Designing a minibinder against orotate phosphoribosyltransferase

A tryptophan marks this site on orotate phosphoribosyltransferase, an enzyme of pyrimidine biosynthesis. Nearby lie a loop rich in serine and threonine and a scattering of charged side chains. The binder is a helical protein of 66 residues. Every structure and outcome here comes from computational prediction of the interface, and none is measured.

The target sequence is: MGGNQILKQIIAKHLLDIQAVFLRPNEPFTWASGILSPIYCDNRLTLSFPEVRNDVASGISKLVKEHFPEAEMIAGTATAGIPHAALAADHLNLPMCYVRSKPKAHGKGNQIEGAVQEGQKTVVIEDLISTGGSVLEACAALQAAGCEVLGVVSIFTYGLPKAEEAFAKAELPYYSLTDYDTLTEVALENGNIHSDDLKKLQTWKRNPESKDWFKK

The starting binder is: QRRATPEEAEEYRYVAMEADQYAYRHRDDPDEDLREVLAILQRYKESGGNLSEADLRRLKRLLGLE

Co-folded model of the target and the binder:
């Protein structure tokens, strides 16, 4: 079992233990669009548990060092990604900026807060990756400001095919501390879910928009 | 209103899922943009999975999807 897989398992266990993530294959959540989801994730809760928060920061720092050793800047994504970016930048002793969700209202300014330098090699920190759209837009904003975006590191990804397609099209690598597949494996081992429910969870990941995973 | 092609319907589902994540991320700090996203998602749900051209364009802009 590789070092990154051990990290994925540790972080996944943290998320389940503090209830930052819930798996409910038999009592699903309903999103605003009507999608039935067996999973609810609020990684902001990690900030309230110092041991978990520190392992997240250390884990992000490890992934940056491993995959992006040339990094010169850490960029947070507003709003949930900013605290994690700050802690990772502190671990790495690197400068930080962050990307607002919207340009400044007055003056139509850029989306970047902080000092950036032309060509600065930048790693973007995101909280949660679903399909990748919002974080890739943040990457584009950094590129427009003159940064060289190396890639993305996140706490959690669903590992959806649409996200893999989007990042491949943007020619940007991404890595996560943990992912949906690891989370479901740890949840099974911990007894958070039953083995009979695992097929439902895997079916949902393949096509989250469909209700087929829940209907028999 | 014309019927969506299979490709358009898949795009609508993708954009609606991104909008769900936006609504989740901003749930504790509501503003006019969040209200607009939720209104579009309500129309999407009521229509059985359709987005008007205006709604699709608006969501893409809010979400940074193009």
């Amino acid at each position: 079992m590789g070092g990154n897989q051990i990290l994925k398992q540790i972080i996944a266990k943290h998320l389940l233990d503090i209830q930052a993530v819930f798996l409910r294959p038999n009592e699903p959540f309903t999103w605003a669009s009507g999608i039935l989801s067996p999973i609810y994730c609020d990684n902001r809760l990690t900030l309230s548990f110092p041991e978990v928060r520190n392992d997240v920061a250390s884990g992000i720092s490890k992934l940056v060092k491993e995959h992006f050793p040339e990094a010169e800047m850490i960029a947070g994504t507003a709003t949930a990604g900013i605290p994690h970016a700050a802690l990772a930048a502190d671990h790495l002793n690197l400068p930080m900026c962050y990307v607002r969700s919207k340009p400044k209202a007055h003056g139509k300014g850029n989306q970047i807060e902080g000092a950036v330098q032309e060509g600065q090699k930048t790693v973007v920190i995101e909280d949660l990756i679903s399909t990748g759209g919002s974080v890739l837009e943040a990457c584009a904003a950094l590129q427009a400001a003159g940064c060289e975006v190396l890639g993305v590191v996140s706490i959690f990804t669903y590992g959806l095919p649409k996200a893999e397609e989007a990042f491949a099209k943007a020619e940007l690598p991404y890595y996560s501390l943990t992912d949906y597949d690891t989370l479901t494996e740890v949840a099974l081992e911990n007894g958070n879910i039953h083995s009979d429910d695992l097929k439902k969870l895997q079916t949902w990941k393949r096509n989250p928009e469909s209700k087929d995973w829940f209907k028999k | 209103q014309r019927r969506a092609t299979p490709e358009e319907a898949e795009e609508y589902r993708y954009v609606a899922m991104e909008a769900d994540q936006y609504a989740y991320r901003h749930r504790d700090d509501p503003d006019e943009d969040l209200r607009e996203v939720l209104a579009i998602l309500q129309r999407y749900k009521e229509s059985g999975g359709n987005l008007s051209e205006a709604d699709l364009r608006r969501l893409k802009r809010l979400l940074g999807l193009e």

The binder's first helix runs across the site, with Met17 against target Trp31 and Ile35, Glu18 hydrogen-bonded to target Thr131, and Asp20 to target Ala32 and Ser33. Each candidate is built from, and compared with, the best design so far, called the reference.

Does the candidate with Y14D and R25K show higher affinity than the starting design? Yes, the predicted affinity is enhanced. On the first helix, binder Tyr14 only grazes target Lys162, whereas Asp14 forms a salt bridge with it, despite the like charge of target Glu209 nearby. Binder Arg25 rests against target Ser134, while Lys25 hydrogen-bonds to it and to the backbone of target Ala78. Either substitution could be responsible, and both enter the reference.

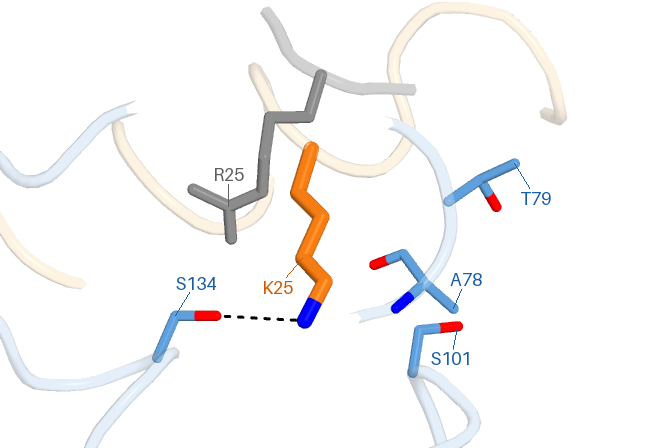
R25K beside target Ala78, Thr79, Ser101 and Ser134, with the old side chain gray, the new one orange and target residues blue. Here and below, any dashes link polar atoms that lie close in one sampled model; the text counts only contacts that most of the models share.

Is the combination of D28Y, L38F and L41S harmful or helpful? Very harmful, apparently: the prediction cannot place this binder reliably. Tyrosine lacks the charge that pairs binder Asp28, in a loop, with target Arg44. On the second helix, Leu41 lies against target Ala32 and Ser33, which the smaller serine might cover poorly, while Leu38 scarcely reaches that alanine. The blame cannot be divided, and the reference stands.

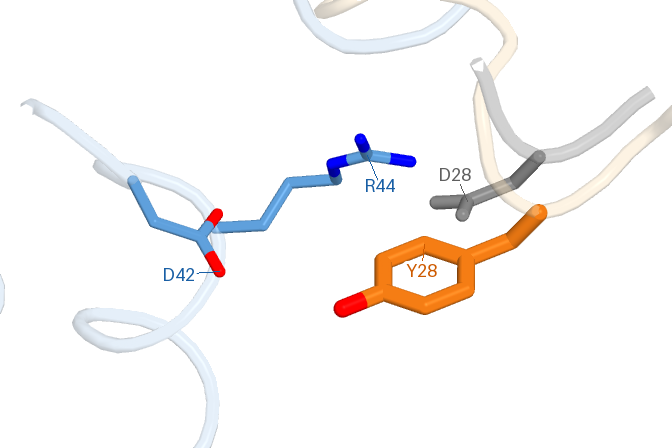
D28Y with target Asp42 and Arg44.

Should E10A and K25D go into affinity maturation? No, they seem to undermine predicted binding. Alanine removes the salt bridge between Glu10, on the binder's first helix, and target Lys162. Binder Asp25 still hydrogen-bonds to target Ser134, but it loses the backbone of target Ala78 and sits near negatively charged target Glu126. Both substitutions plausibly worsen the charge match.

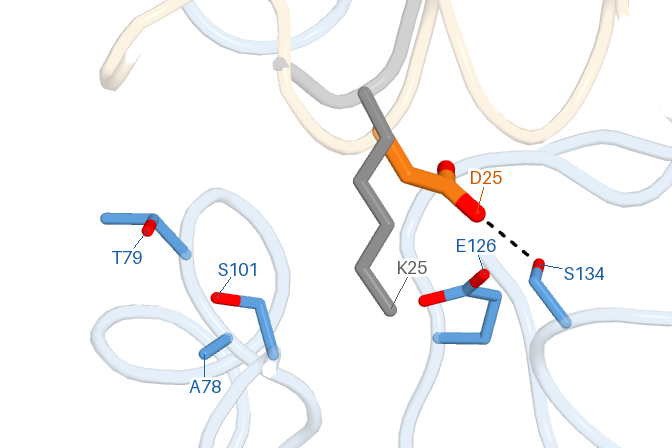
K25D with target Ala78, Thr79, Ser101, Glu126 and Ser134.

Does binding rise after D14Y and Y24I? Yes, it rises in the model. Restored Tyr14 leans on target Lys162 without a salt bridge. Ile24, late in the first helix, keeps the contact with target Tyr40 but gives up Tyr24's hydrogen bond to the backbone of target Cys41. Elsewhere, binder Met17 gains target Ser130 and Leu160, and binder Glu18 bonds to that serine, although some other polar contacts lapse. The smaller side chain at 24 may let the helix settle differently, but its effect is not isolated. This becomes the reference, differing from the start by Y24I and R25K.

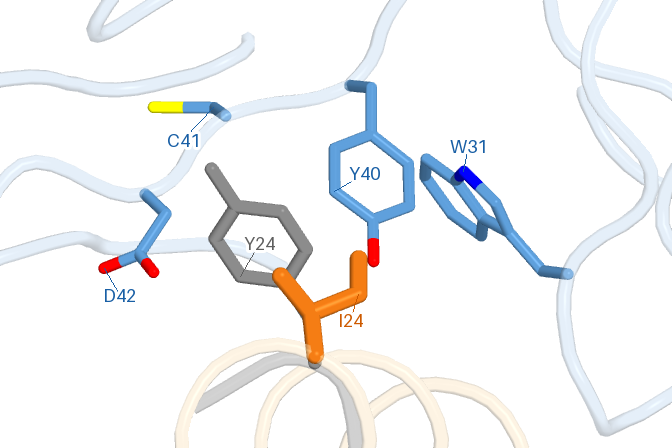
Y24I with target Trp31, Tyr40, Cys41 and Asp42, the old binder laid onto the new pose.

Do R13A and I24M give enhanced affinity over the reference? No, the computed affinity is diminished. Binder Ala13 still touches target Glu209, as Arg13 does, and binder Met24 reaches target Trp31 as well as Tyr40. The contacts do not explain the decline, though alanine offers less surface and no positive charge, and methionine is more flexible than isoleucine.

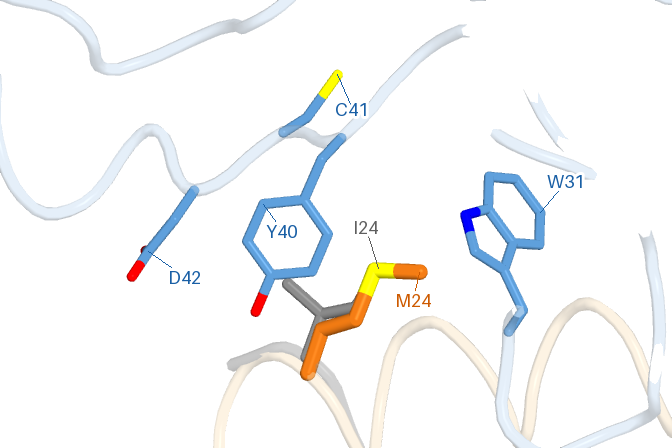
I24M with target Trp31, Tyr40, Cys41 and Asp42.

Are D29E and E66Q harmful or helpful? Neither, apparently, as predicted binding is about the same. Binder loop position 29 has no lasting contact with the target in either form. At the binder's tail, Glu66 brushes target Pro103 and Glu137, while Gln66 uses its backbone to hydrogen-bond to that glutamate. The new bond brings no evident benefit, and neither substitution is kept.

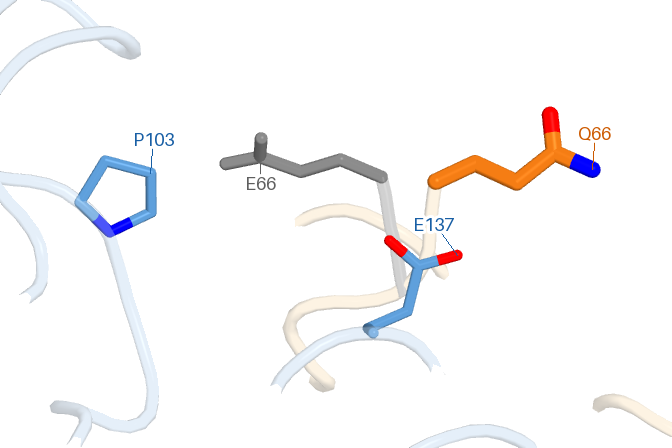
E66Q with target Pro103 and Glu137.

Do A23D and L63F belong in a maturation round? No, they seem to undermine binding severely, leaving no trustworthy predicted complex. Binder Ala23, on the first helix, just reaches target Ala32, and Leu63, on the third, just reaches target Ser134. Such light contacts do not explain so large a loss. Aspartate may put a charge in a cramped spot near target Asp42, or phenylalanine may disturb the binder's own packing.

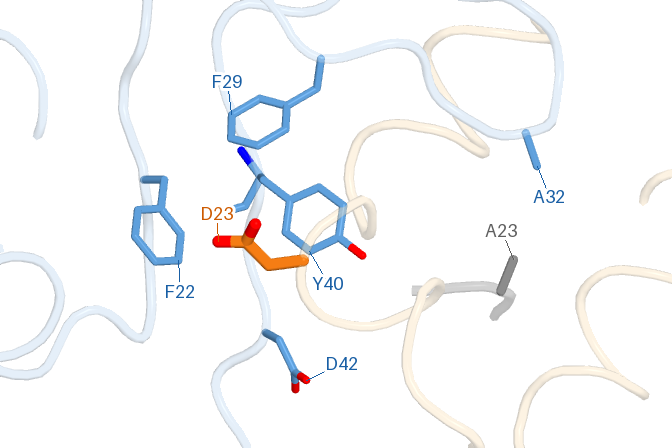
A23D with target Phe22, Phe29, Ala32, Tyr40 and Asp42, the variant laid onto the earlier design's pose.

Is there a rise in binding after Y14E, A16F and K45M? No, predicted binding falls sharply, and the binder's placement becomes uncertain. The substitutions replace the tyrosine against target Lys162, a small first-helix residue grazing target Ser33, and a second-helix lysine lying on target Ser33 and Gly34. Since aspartate is tolerated at binder position 14, negative charge there seems a weaker suspect than bulk at 16 or the lost lysine.

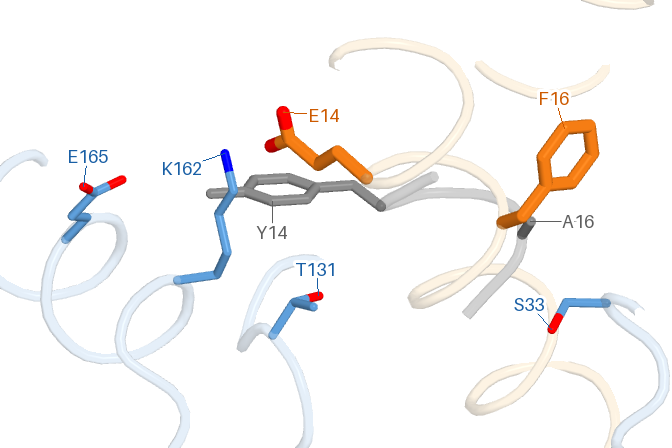
Y14E and A16F with target Ser33, Thr131, Lys162 and Glu165.

Does the candidate with K25R and L62H have greater affinity than the reference? No, the two are comparable in the prediction. In this reference, binder Lys25 forms a salt bridge with target Asp127 and a backbone hydrogen bond to target Arg44; arginine keeps only the latter. Position 62, on the third helix, hardly meets target Lys102 as either leucine or histidine. Position 25 appears to accept either positive side chain, and the reference is unchanged.

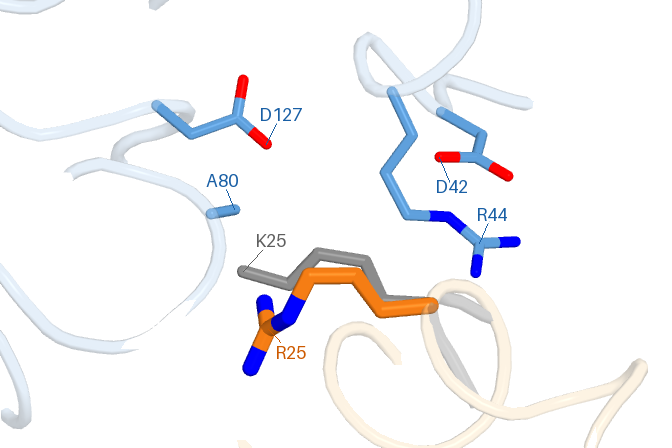
K25R with target Asp42, Arg44, Ala80 and Asp127.

Taken together, are R13F, R61A and E66Q harmful or helpful? Helpful, according to the model. Binder Arg13 lies only against target Glu209, but Phe13 also covers target Ile35 and Pro208, nonpolar surfaces that suit an aromatic ring. Ala61, on the third helix, skims target Lys102, where Arg61 has no stable contact. Gln66 again makes its backbone bond to target Glu137. Because that substitution showed no benefit alongside D29E, Phe13 is the likeliest contributor, though it is not tested alone. All three join the reference.

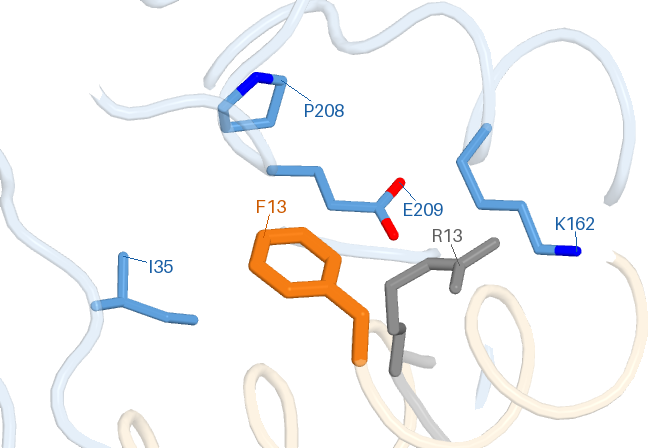
R13F with target Ile35, Lys162, Pro208 and Glu209.

Should maturation take up D20L and L41F? No, predicted binding suffers badly, and no dependable binding position emerges. Binder Asp20 sits against target Trp31 and hydrogen-bonds to the backbone of target Ala32 and Ser33, as well as to the serine's hydroxyl. A leucine side chain can make none of these bonds. Phenylalanine in place of binder Leu41 may also crowd the same target turn.

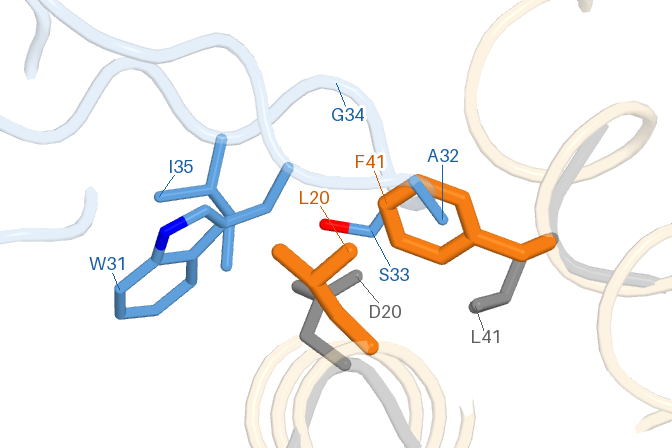
D20L and L41F with target Trp31, Ala32, Ser33, Gly34 and Ile35, the variant laid onto the earlier design's pose.

Does binding go up with F13N and A16H? No, it drops steeply in the prediction, which no longer settles on a complex. Small, polar asparagine is a poor replacement for the binder's ring against target Ile35 and Pro208. Histidine again enlarges binder Ala16 beside target Ser33. Both candidates with a ring at 16 fare very poorly, suggesting limited room, although each carries other changes.

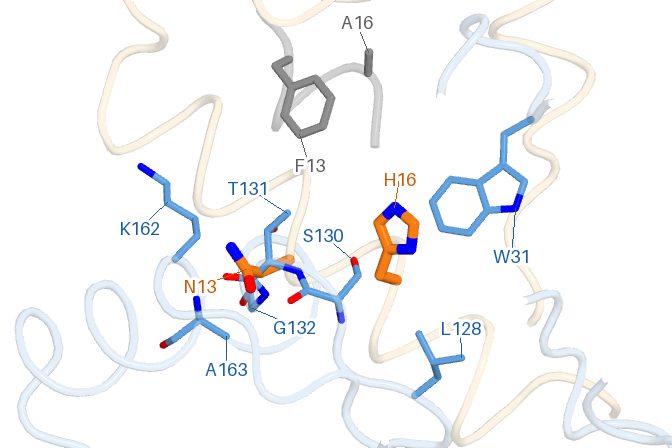
F13N and A16H with target Trp31, Leu128, Ser130, Thr131, Gly132, Lys162 and Ala163, the variant laid onto the earlier design's pose.

Is affinity enhanced by E18L and G64S? No, it is expected to diminish. Binder Glu18 hydrogen-bonds to target Ser130, Thr131 and Ser134, whereas leucine merely rests on the threonine. Neighboring binder residues Met17 and Gln21 also lose contacts. Ser64, in the binder's tail, adds a bond to the backbone of target Ser101 that glycine lacks. That gain probably cannot offset stripping a carboxylate from a loop lined with hydrogen-bond donors.

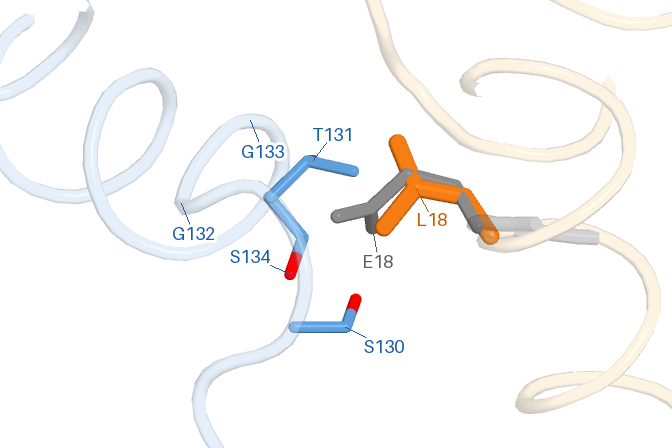
E18L with target Ser130, Thr131, Gly132, Gly133 and Ser134.

Do E18Y, R27Q and L41F harm or help? They appear to do great harm, as the modelled binder finds no convincing seat. Tyrosine is unlikely to reproduce binder Glu18's bonds around target Thr131. Glutamine removes the salt bridge from binder loop residue Arg27 to target Asp42, though it also relieves a like-charge encounter with target Arg44. Binder Leu41 is enlarged again too, so no single cause can be assigned.

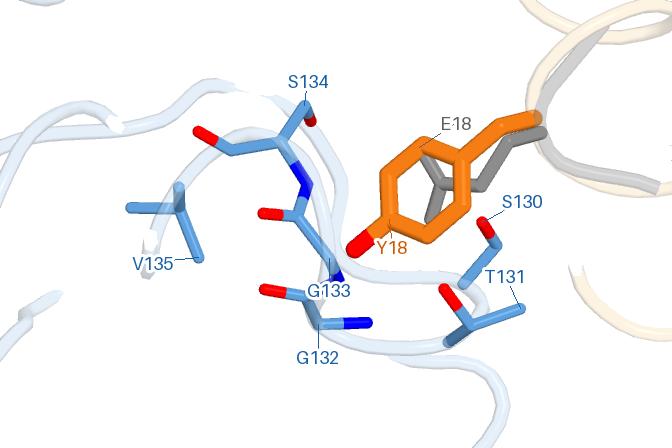
E18Y with target Ser130, Thr131, Gly132, Gly133, Ser134 and Val135, the variant laid onto the earlier design's pose.

Are L41Q and L65K worth including in affinity maturation? No, they seem to weaken predicted binding greatly. Binder Gln41 still meets target Ala32 and Ser33, but with a polar group in place of leucine's hydrocarbon. In the tail, Leu65 lies on target Gly133 and Ser134, while Lys65 moves to target Glu137, and binder Gln66 loses its bond there. A new salt bridge from binder Glu10 to target Lys162 does not rescue the candidate. The leucines may matter both for covering the target and for holding the binder together.

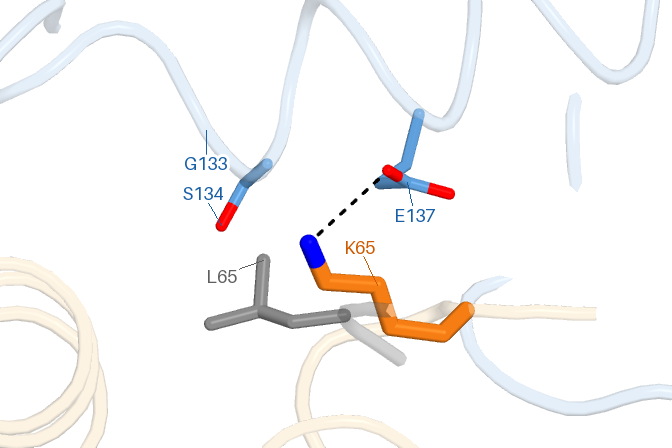
L65K with target Gly133, Ser134 and Glu137.

Does binding increase following Q21G and K45R? No, it falls in the computed complex. Binder Gln21 fits against target Leu128, Ser130 and Tyr158 and hydrogen-bonds to the tyrosine. Glycine loses all of this and also tends to destabilize helices. Binder Arg45 preserves lysine's contacts with target Ser33 and Gly34 and adds a bond to the backbone of target Ala32, so Q21G is the more probable cause.

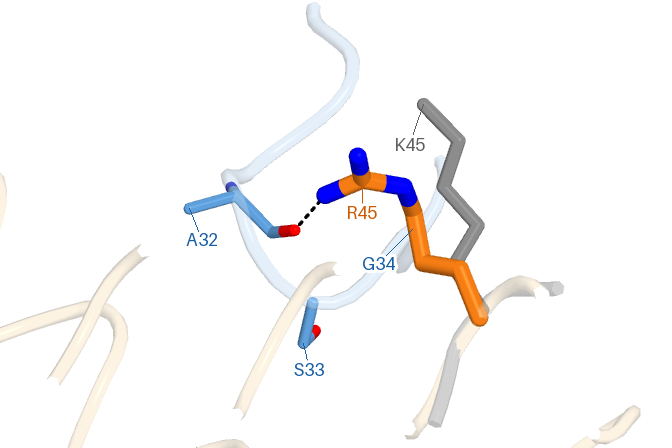
K45R with target Ala32, Ser33 and Gly34.

Does the candidate with F13R, M17V and D28T surpass the reference in affinity? No, its predicted affinity is lower. Binder Met17 spans target Trp31, Ile35, Ser130, Thr131, Leu160 and Pro208, but the shorter valine reaches only the threonine. Binder Arg13 retains just target Glu209, and Thr28 gives up the salt bridge with target Arg44. Each substitution removes contacts, and gains elsewhere apparently fail to compensate.

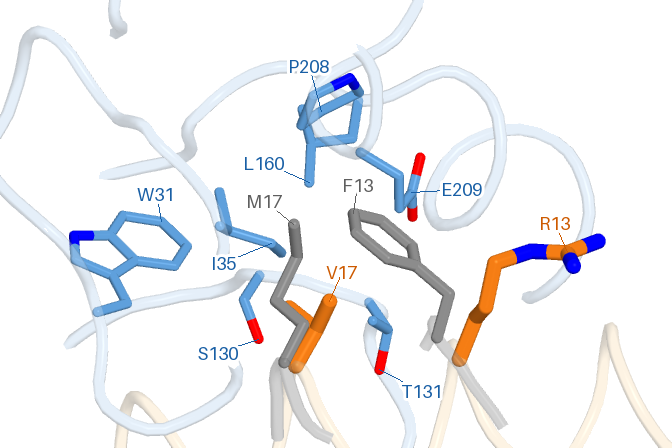
M17V and F13R with target Trp31, Ile35, Ser130, Thr131, Leu160, Pro208 and Glu209.

Is the pairing of F13I and Y44Q harmful or helpful? Harmful, the prediction suggests. Binder Ile13 touches target Glu209 but misses Ile35 and Pro208, so hydrophobicity may not suffice without the ring's reach. On the second helix, Gln44 loses the contact that Tyr44 makes with target Ser33. The salt bridge from binder Asp28 to target Arg44 disappears as well, and the reference holds.

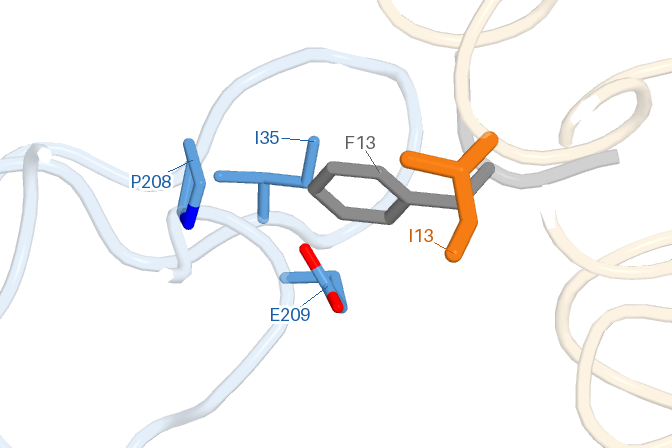
F13I with target Ile35, Pro208 and Glu209.

The best design overall carries R13F, Y24I, R25K, R61A and E66Q. It has a confidently modelled interface and is predicted to bind far better than the start.

Its sequence is: QRRATPEEAEEYFYVAMEADQYAIKHRDDPDEDLREVLAILQRYKESGGNLSEADLRRLKALLGLQ

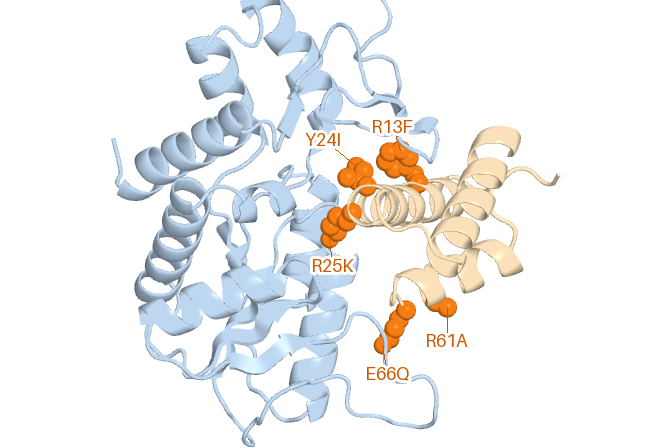
The whole final complex, with the target pale blue, the binder pale orange and the side chains that differ from the start as orange spheres.

For this target, the predictions favor a first helix that mixes nonpolar and hydrogen-bonding side chains, with the caution that every substitution is tested in company. On the nonpolar side, they favor phenylalanine at binder position 13 over target Ile35 and Pro208, a long methionine at 17 reaching target Trp31 and Leu160, and isoleucine at 24 against target Tyr40. On the polar side, they favor Glu18 for the target loop around Thr131, Asp20 for target Ala32 and Ser33, and Gln21 for target Tyr158.

Around this center, the preferred designs have lysine or arginine at binder position 25, with Arg27 and Asp28 facing target Asp42 and Arg44. Binder Leu41, Tyr44 and Lys45 cover the turn around target Ser33, and binder Leu65 covers target Gly133 and Ser134. The predictions argue against enlarging binder Ala16 or Ala23, replacing Leu41, placing a negative charge at 25, shrinking the side chains at 13, 17 or 21, and exchanging the carboxylates at 18 and 20 for hydrophobic groups.